# Nanobody substitutions at the surface of a CheY-like receiver domain

The target is a CheY chemotaxis protein or CheY-like receiver domain from Pseudomonadota. The site spans a helix-and-loop stretch in the middle of the chain and a second segment near the C-terminus.

Target sequence: MKILITEDEPIVADELEAIVTDLGHQVVGIAGSSRRAFKLAETTGCDLAFVDVHLSDGMTGPAVARHLSEDAHATVIFTTSNPRHVPADFSSACGILVKPYSEHSVKSAVAFVVDCMETGRSLRPKPRTLELSPAYAARWKVS

Starting nanobody (VHH): EVQLVESGGGLVQAGGSLRLSCVASGIIISDHRMAWYRQPPGNERDWVATIFLTDTAYADSVKGRFTVSRDNAKNTLYLQMNSLEPEDTATYYCWDSLNGIWGQGTLVTVSS

Predicted complex (target, then binder):
Amino acid sequence: MKILITEDEPIVADELEAIVTDLGHQVVGIAGSSRRAFKLAETTGCDLAFVDVHLSDGMTGPAVARHLSEDAHATVIFTTSNPRHVPADFSSACGILVKPYSEHSVKSAVAFVVDCMETGRSLRPKPRTLELSPAYAARWKVS
Amino acid sequence: EVQLVESGGGLVQAGGSLRLSCVASGIIISDHRMAWYRQPPGNERDWVATIFLTDTAYADSVKGRFTVSRDNAKNTLYLQMNSLEPEDTATYYCWDSLNGIWGQGTLVTVSS
């Protein structure tokens, strides 16, 4: 999978990059602001994105997630310590992974989401650490 | 154990109204993103509405006709359905996004 990381804390972004690279995915960019994220989405494309709610230019993560999901047709996971700030419709994202998370939590969430993206349905139990959006729960027939 | 129980479904004429209820146990619904879905006969389950805190969202097909709300004291989620159309005929489900739990559903049939 081609993965975009939208995170303004460099150490957090680097750790997330290392985890998904270890799973065999390619990080196509890291963005610390909404403006940078929009540019990277336009020029690189991605299959999957991690998006923090709070970025260097404010609480712009929901807008980034909506653009990536609706306009760029990427699957988006919010990665945030502030899950209560994710809108009711998840900004069309597939789910929320709450900080702080472990390497295991990230690997489990990515494996679940990638399986669903490739097969169109849930083939493994949803990880407890991933809060799945209602729209994607229906799309992937999660039971 | 988390459990969601829907009720209030039935037969209604086109243009009519119904209010669905979803009583939750094992969770405090005000702390969770709660949703309504529907599954028309022979079709896939579609998202209808979501509520979290004071924020609500609706599918385009139901905007202006359906209202999601909750009563925190009763730990109950509601779906007020107005101006019903035959296309609204479906089994309606309650959903807790945090736990990934469905209710058993309540059937709504809208006759012309």
């Amino acid at each position: 999978m081609k993965i975009l990381i939208t995170e303004d804390e460099p150490i957090v972004a680097d750790e997330l990059e290392a985890i998904v690279t270890d799973l065999g995915h390619q990080v196509v960019g890291i963005a610390g602001s909404s403006r940078r994220a929009f540019k990277l989405a336009e020029t690189t494309g991605c299959d999957l994105a991690f998006v923090d709610v709070h970025l260097s230019d404010g609480m712009t993560g929901p807008a980034v997630a909506r653009h990536l999901s609706e306009d760029a047709h990427a699957t988006v996971i919010f990665t945030t310590s502030n899950p209560r700030h994710v809108p009711a419709d998840f900004s069309s994202a597939c789910g929320i992974l709450v900080k702080p998370y472990s390497e295991h939590s990230v690997k489990s969430a990515v494996a679940f989401v990638v399986d669903c993206m490739e097969t169109g349905r849930s083939l493994r139990p949803k990880p407890r650490t991933l809060e799945l959006s209602p729209a994607y729960a229906a799309r992937w027939k999660v039971s | 154990e988390v459990q969601l129980v829907e009720s209030g479904g039935g037969l209604v004429q086109a243009g009519g109204s119904l209010r669905l209820s979803c009583v939750a146990s094992g969770i405090i619904i005000s702390d969770h993103r709660m949703a309504w879905y529907r599954q028309p006969p022979g079709n896939e389950r579609d998202w209808v509405a979501t509520i979290f805190l004071t924020d609500t969202a609706y599918a385009d097909s139901v905007k202006g006709r359906f209202t999601v709300s909750r009563d925190n004291a009763k730990n109950t989620l509601y779906l007020q359905m107005n101006s019903l159309e035959p296309e609204d005929t479906a089994t309606y489900y309650c959903w807790d996004s945090l736990n990934g739990i469905w209710g058993q559903g309540t059937l709504v049939t809208v006759s012309s």

All structures and binding effects described here are computed, and none has been measured. Residues are numbered sequentially along each chain, without an antibody numbering scheme. Each mutant is built on and compared with the parent, the best design up to that point.

At the start, the binder's CDR1 and CDR2 face target residues Pro83 to Phe90, and CDR3 faces Glu131, Pro134 and Ala137. Binder framework residues Tyr37 and Trp47 also lie against target Pro134, while binder Glu44 reaches target Lys141.

## CDR1 between the target segments

R33M comes out far behind in the prediction. In the parent, binder Arg33 hydrogen-bonds to the backbone of target Pro83 and Val86, rests against Phe90 and forms a salt bridge with Glu131. Methionine keeps a long side chain but has neither the charge nor the hydrogen-bond donors, which probably explains why the mutant cannot be placed reliably.

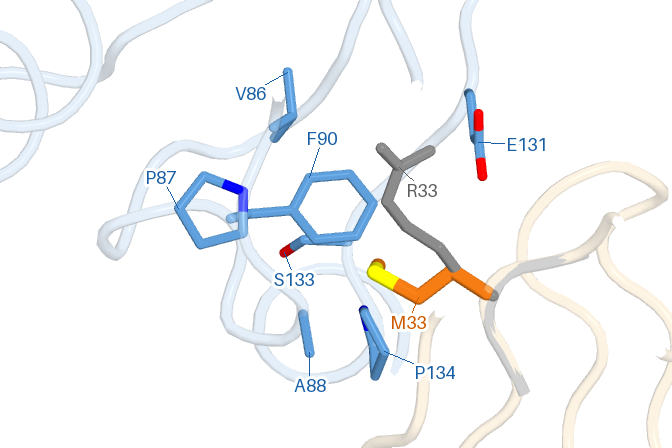
R33M overlaid on the parent's pose near target Val86, Phe90 and Glu131, with the old side chain gray, the new one orange and target residues blue. Only one of the repeated predictions is pictured each time, with dashes for its possible hydrogen bonds; the text counts only contacts that most of the models share.

R33W also falls behind, though less steeply, and its placement is uncertain. Tryptophan could in principle cover target Phe90, but its rigid, neutral ring is unlikely to replace arginine's polar links to both segments.

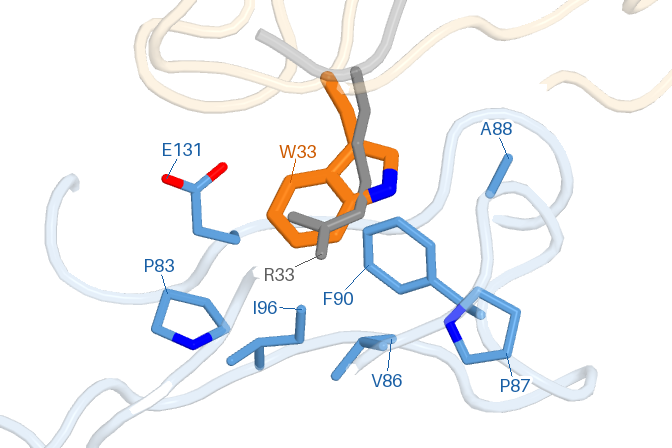
R33W with target Pro83, Val86, Phe90 and Glu131.

Together, R33L, A35F, D55N and A57K land far behind in the prediction. Besides losing the arginine, this mutant enlarges binder Ala35, which sits against target Pro134, and alters two binder residues that touch target Ala88. No dependable complex emerges, and the loss cannot be assigned to one substitution.

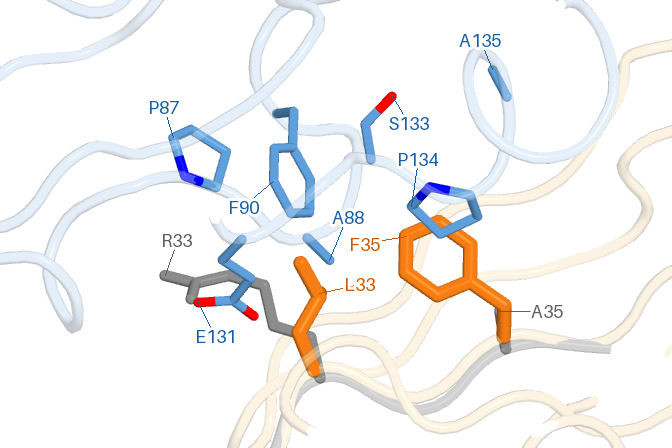
R33L and A35F overlaid on the parent's pose near target Phe90, Glu131 and Pro134.

## CDR2 along the Ala88 loop

With T50W, the prediction drops far behind the parent. Binder Thr50 lies against target Ala88, whereas the tryptophan mutant has no well-defined binding position. The large ring probably lacks room beside the loop.

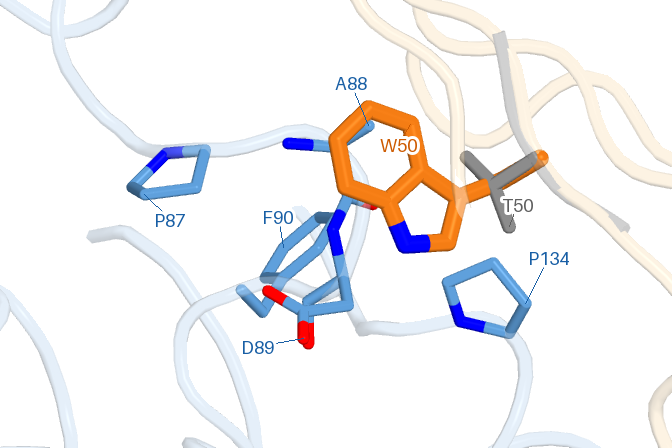
T50W overlaid on the parent's pose beside target Ala88, Asp89 and Pro134.

D55N comes out far behind as well. Binder Asp55 touches target Ala88 and hydrogen-bonds to its backbone, and with asparagine the modelled arrangement becomes unreliable. Since the two side chains are nearly the same size, the carboxylate itself seems to matter, perhaps as a stronger acceptor for a backbone NH.

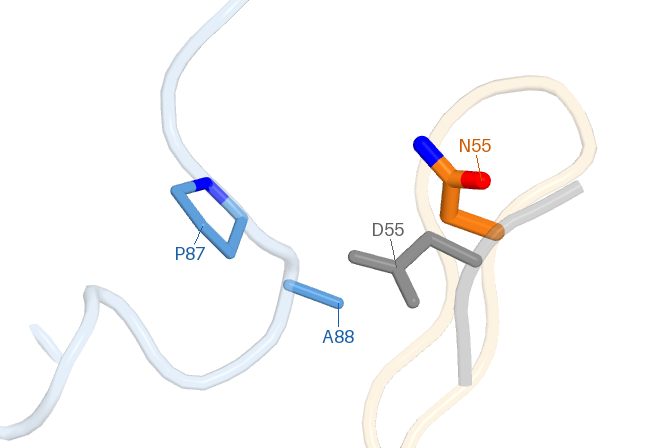
D55N beside target Pro87 and Ala88.

## CDR3 near Glu131 and the neighboring loops

The combination R33K, D55N, W95F and S97D is predicted to trail far behind, with no trustworthy placement. In the parent, binder Trp95 covers target Pro134 and Ala137, and binder Ser97 hydrogen-bonds to target Glu131. An aspartate there might repel the glutamate, but D55N is very costly alone, so this mutant says little about the other substitutions.

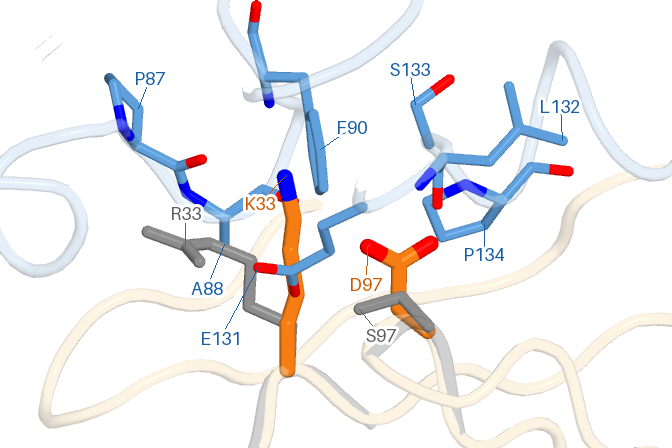
R33K and S97D overlaid on the parent's pose near target Phe90, Glu131 and Pro134.

D55E, A57F, L98G and G100M together finish far behind in the prediction. They lengthen the binder's acid beside target Ala88, add a ring near Asp89, remove the leucine touching Glu131 and enlarge a glycine that only grazes Lys126. The resulting complex is too uncertain to show which change is responsible.

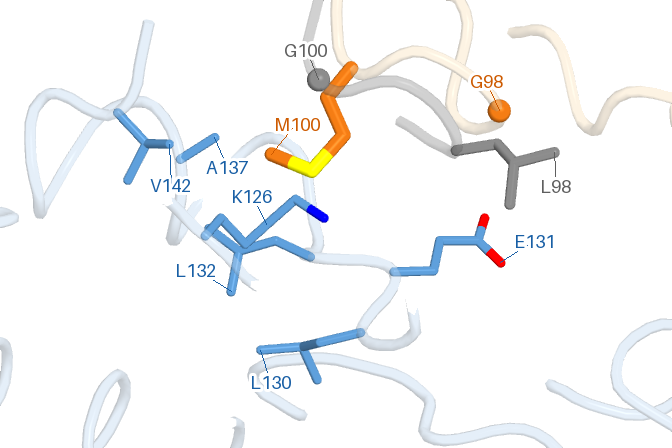
G100M and L98G near target Lys126, Glu131 and Leu132.

S97V comes out ahead in the prediction and becomes the parent. The binder gives up serine's hydrogen bond to target Glu131, and valine instead nestles against both Glu131 and Pro134. Binder Arg33 also gains contact with target Val86 and a hydrogen bond to the Pro87 backbone. A compact nonpolar group apparently fills this space well enough to outweigh the lost polar bond.

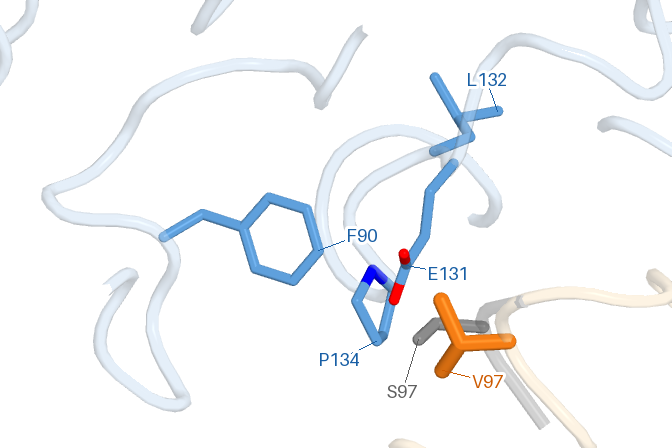
S97V among target Phe90, Glu131, Leu132 and Pro134.

On this new parent, D55G falls far behind. Glycine has no side chain to bond with target Ala88, and the mutant does not settle into a credible modelled position. This agrees with D55N in pointing to a need for the carboxylate, though glycine may also loosen CDR2.

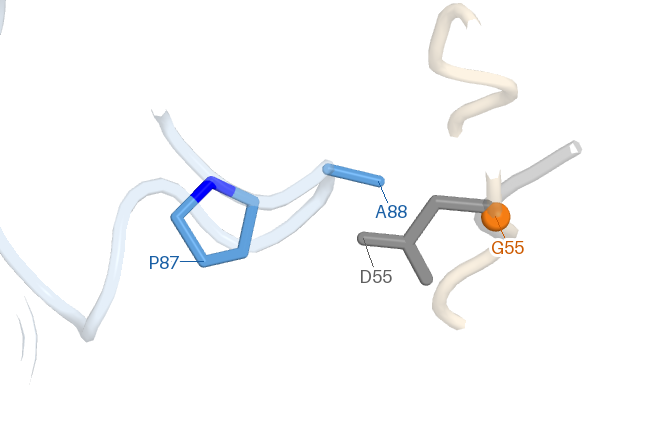
D55G overlaid on the parent's pose beside target Pro87 and Ala88.

V97I leaves the design behind in the prediction. Isoleucine touches target Glu131 and Pro134 just as valine does, so the contacts do not explain the difference. Its extra carbon may be more than the space comfortably holds.

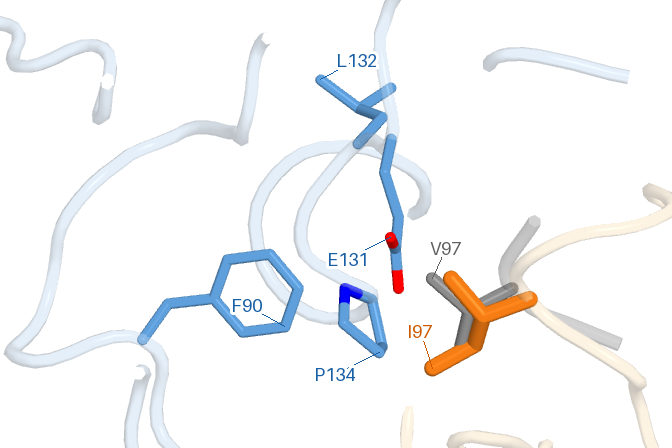
V97I beside target Glu131 and Pro134.

## The Arg84 edge and the Pro134 face

F52L, L53F, L98R and G100D together come out ahead in the prediction, and all four are carried forward. Binder Leu52 keeps the contact with target Arg84 and adds Ala88, while Phe53 lies against Arg84 where leucine only brushed it. Binder Arg98 makes fuller contact with target Glu131, and position 100 still has no lasting partner.

Elsewhere, binder Asp31 now touches target Arg84 and forms a backbone hydrogen bond with it, while binder Arg33 and Ala57 lose close contact with target Val86 and Ala88, respectively. A better fit around Arg84 is a plausible reason for the gain, but no single substitution can be credited.

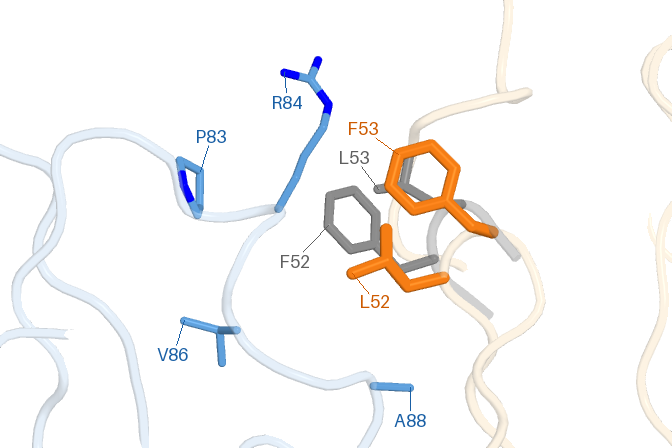
F52L and L53F with target Pro83, Arg84, Val86 and Ala88.

W95Q moves far ahead in the prediction and joins the parent. Binder Trp95 rests on target Pro134, whereas glutamine only skims it. Binder Val97 picks up steady contact with target Glu131, but binder Tyr37 loses its hydrogen bond to the Pro134 backbone. These shifts do not account for so large a gain; possibly removing the bulky ring lets neighboring residues sit more easily.

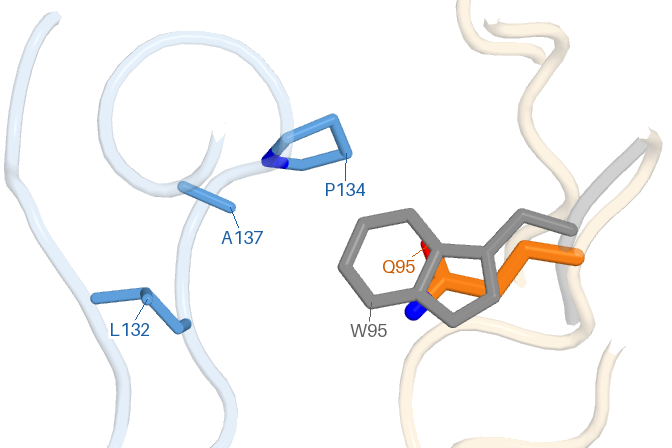
W95Q near target Leu132, Pro134 and Ala137.

F53G comes out far behind. The binder's ring lies against target Arg84, and glycine leaves no steady contact there. Binder Arg98 also ceases to sit close to the like-charged Arg84, but any relief from repulsion is evidently insufficient. Aromatic rings pair well with arginine, so the loss of that surface is a likely cause.

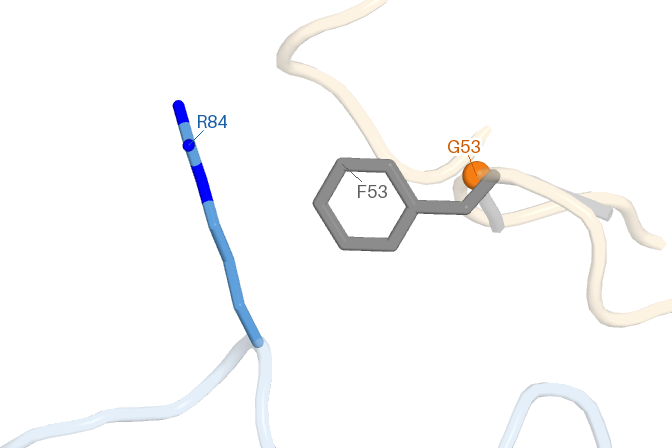
F53G beside target Arg84.

## CDR1 and CDR2 around Ala88 and Arg84

T50N comes out about level in the prediction, so the parent keeps threonine. Asparagine preserves the contact with target Ala88, adds a hydrogen bond to its backbone and reaches Pro134. The cost of burying a polar amide may offset these additions.

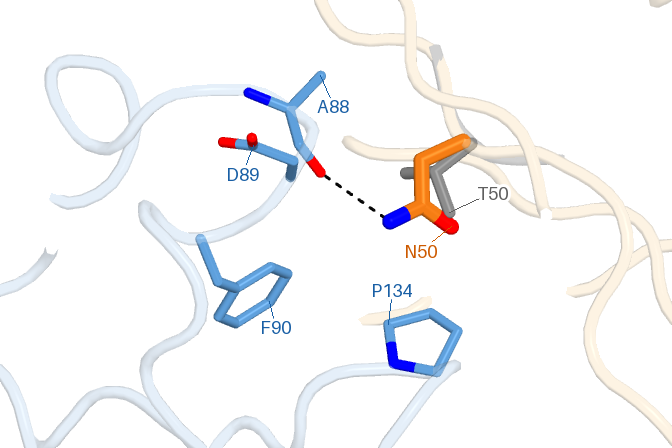
T50N among target Ala88, Asp89, Phe90 and Pro134.

A mutant carrying D31W, R33L, A35L and D55F ends far behind in the prediction. It removes the binder's salt bridges to target Arg84 and Glu131, takes away the side-chain bonds to the loop backbone and adds bulk beside Pro134. No reliable placement remains. The individual effects cannot be separated, but the result fits the earlier losses at binder positions 33 and 55.

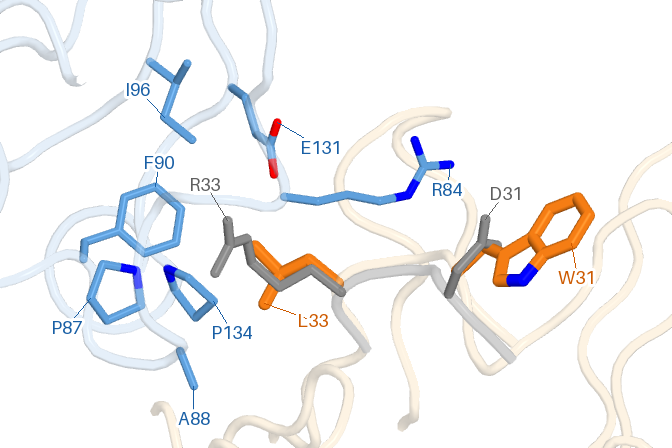
R33L and D31W overlaid on the parent's pose near target Arg84, Phe90 and Glu131.

T50L falls behind the parent in the prediction. Leucine touches target Pro134 as well as Ala88, and binder Arg33 and Leu52 gain a backbone hydrogen bond and a contact with Ala88, respectively. The added contacts do not explain the decline. Taken with the tryptophan and asparagine mutants, it suggests that this position suits a small polar side chain.

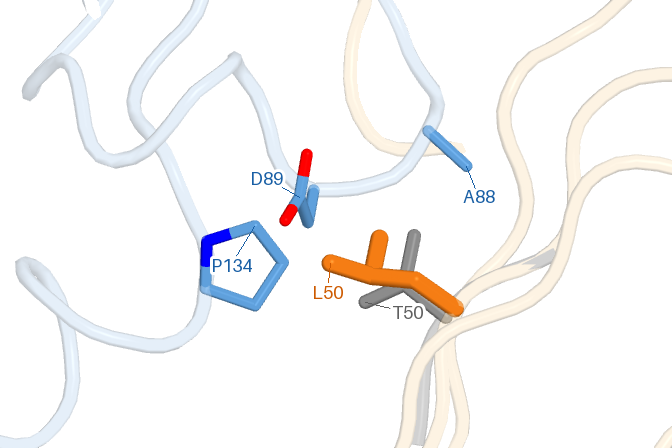
T50L beside target Ala88, Asp89 and Pro134.

L52E comes out far behind. Binder Leu52 lies against target Arg84, so an acid might seem a natural partner. Instead, the modelled nanobody adopts a different pose, in which Glu52 forms a salt bridge with target Arg121. The original arrangement appears to prefer a nonpolar group here.

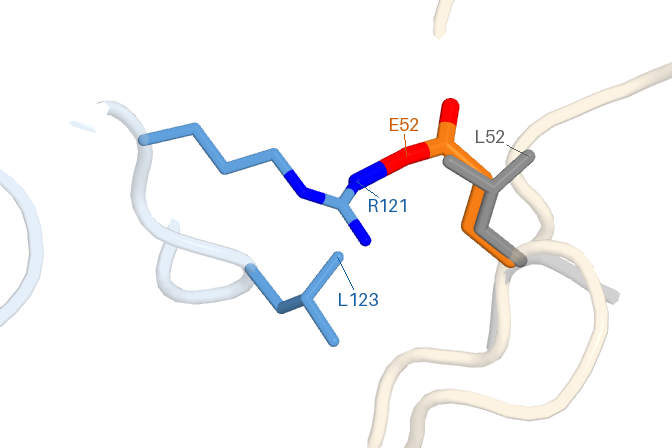
L52E near target Arg121 and Leu123, with the parent overlaid on the new pose.

L52Y also puts the design far behind in the prediction. Tyrosine touches target Arg84 and Ala88, but binder Asp31 loses its salt bridge, backbone hydrogen bond and close contact with Arg84. The larger ring probably disturbs that pairing. Consistent with this, the Asp31 contacts first appear in the mutant that replaces Phe52 with leucine.

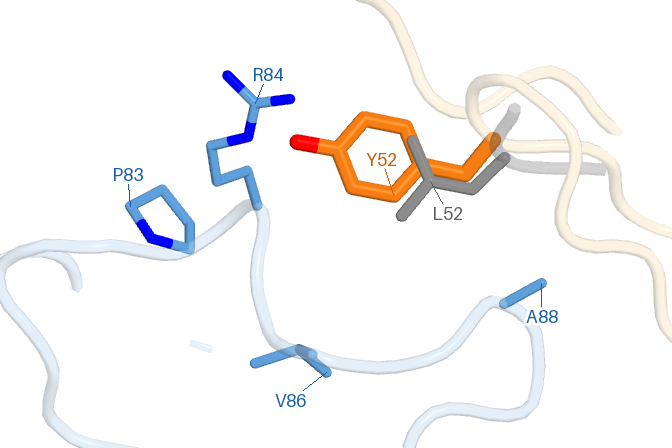
L52Y with target Pro83, Arg84, Val86 and Ala88.

## The whole interface

The best design carries F52L, L53F, W95Q, S97V, L98R and G100D. It comes out far ahead of the starting nanobody in the prediction, and its interface is modelled with confidence.

Final sequence: EVQLVESGGGLVQAGGSLRLSCVASGIIISDHRMAWYRQPPGNERDWVATILFTDTAYADSVKGRFTVSRDNAKNTLYLQMNSLEPEDTATYYCQDVRNDIWGQGTLVTVSS

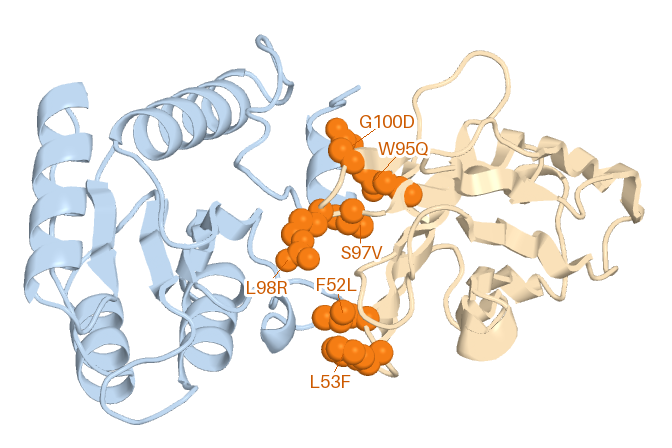
The final complex, with the target pale blue, the binder pale orange and side chains that differ from the start shown as orange spheres.

The predictions favor a binder that engages this target's exposed backbone with charged side chains. Binder Arg33 bonds to target Pro83, Val86 and Pro87 while pairing with Glu131, and binder Asp55 bonds to Ala88. Every mutant that replaces either one falls behind.

Around target Arg84, they favor Asp31 as a charge partner, a ring at binder position 53 and a moderately sized nonpolar residue such as Leu52. Near target Pro134, valine is preferred at binder position 97 and glutamine over tryptophan at 95. Binder Ala35, Tyr37 and Trp47 complete that face, though none is tested alone, nor are Asp31, Arg98 and Asp100.

Binder position 50 does best with threonine or asparagine. The predictions argue against large nonpolar groups there, glutamate or tyrosine at 52, glycine at 53 and isoleucine in place of Val97. Extra contacts alone are a poor guide to predicted binding at this site.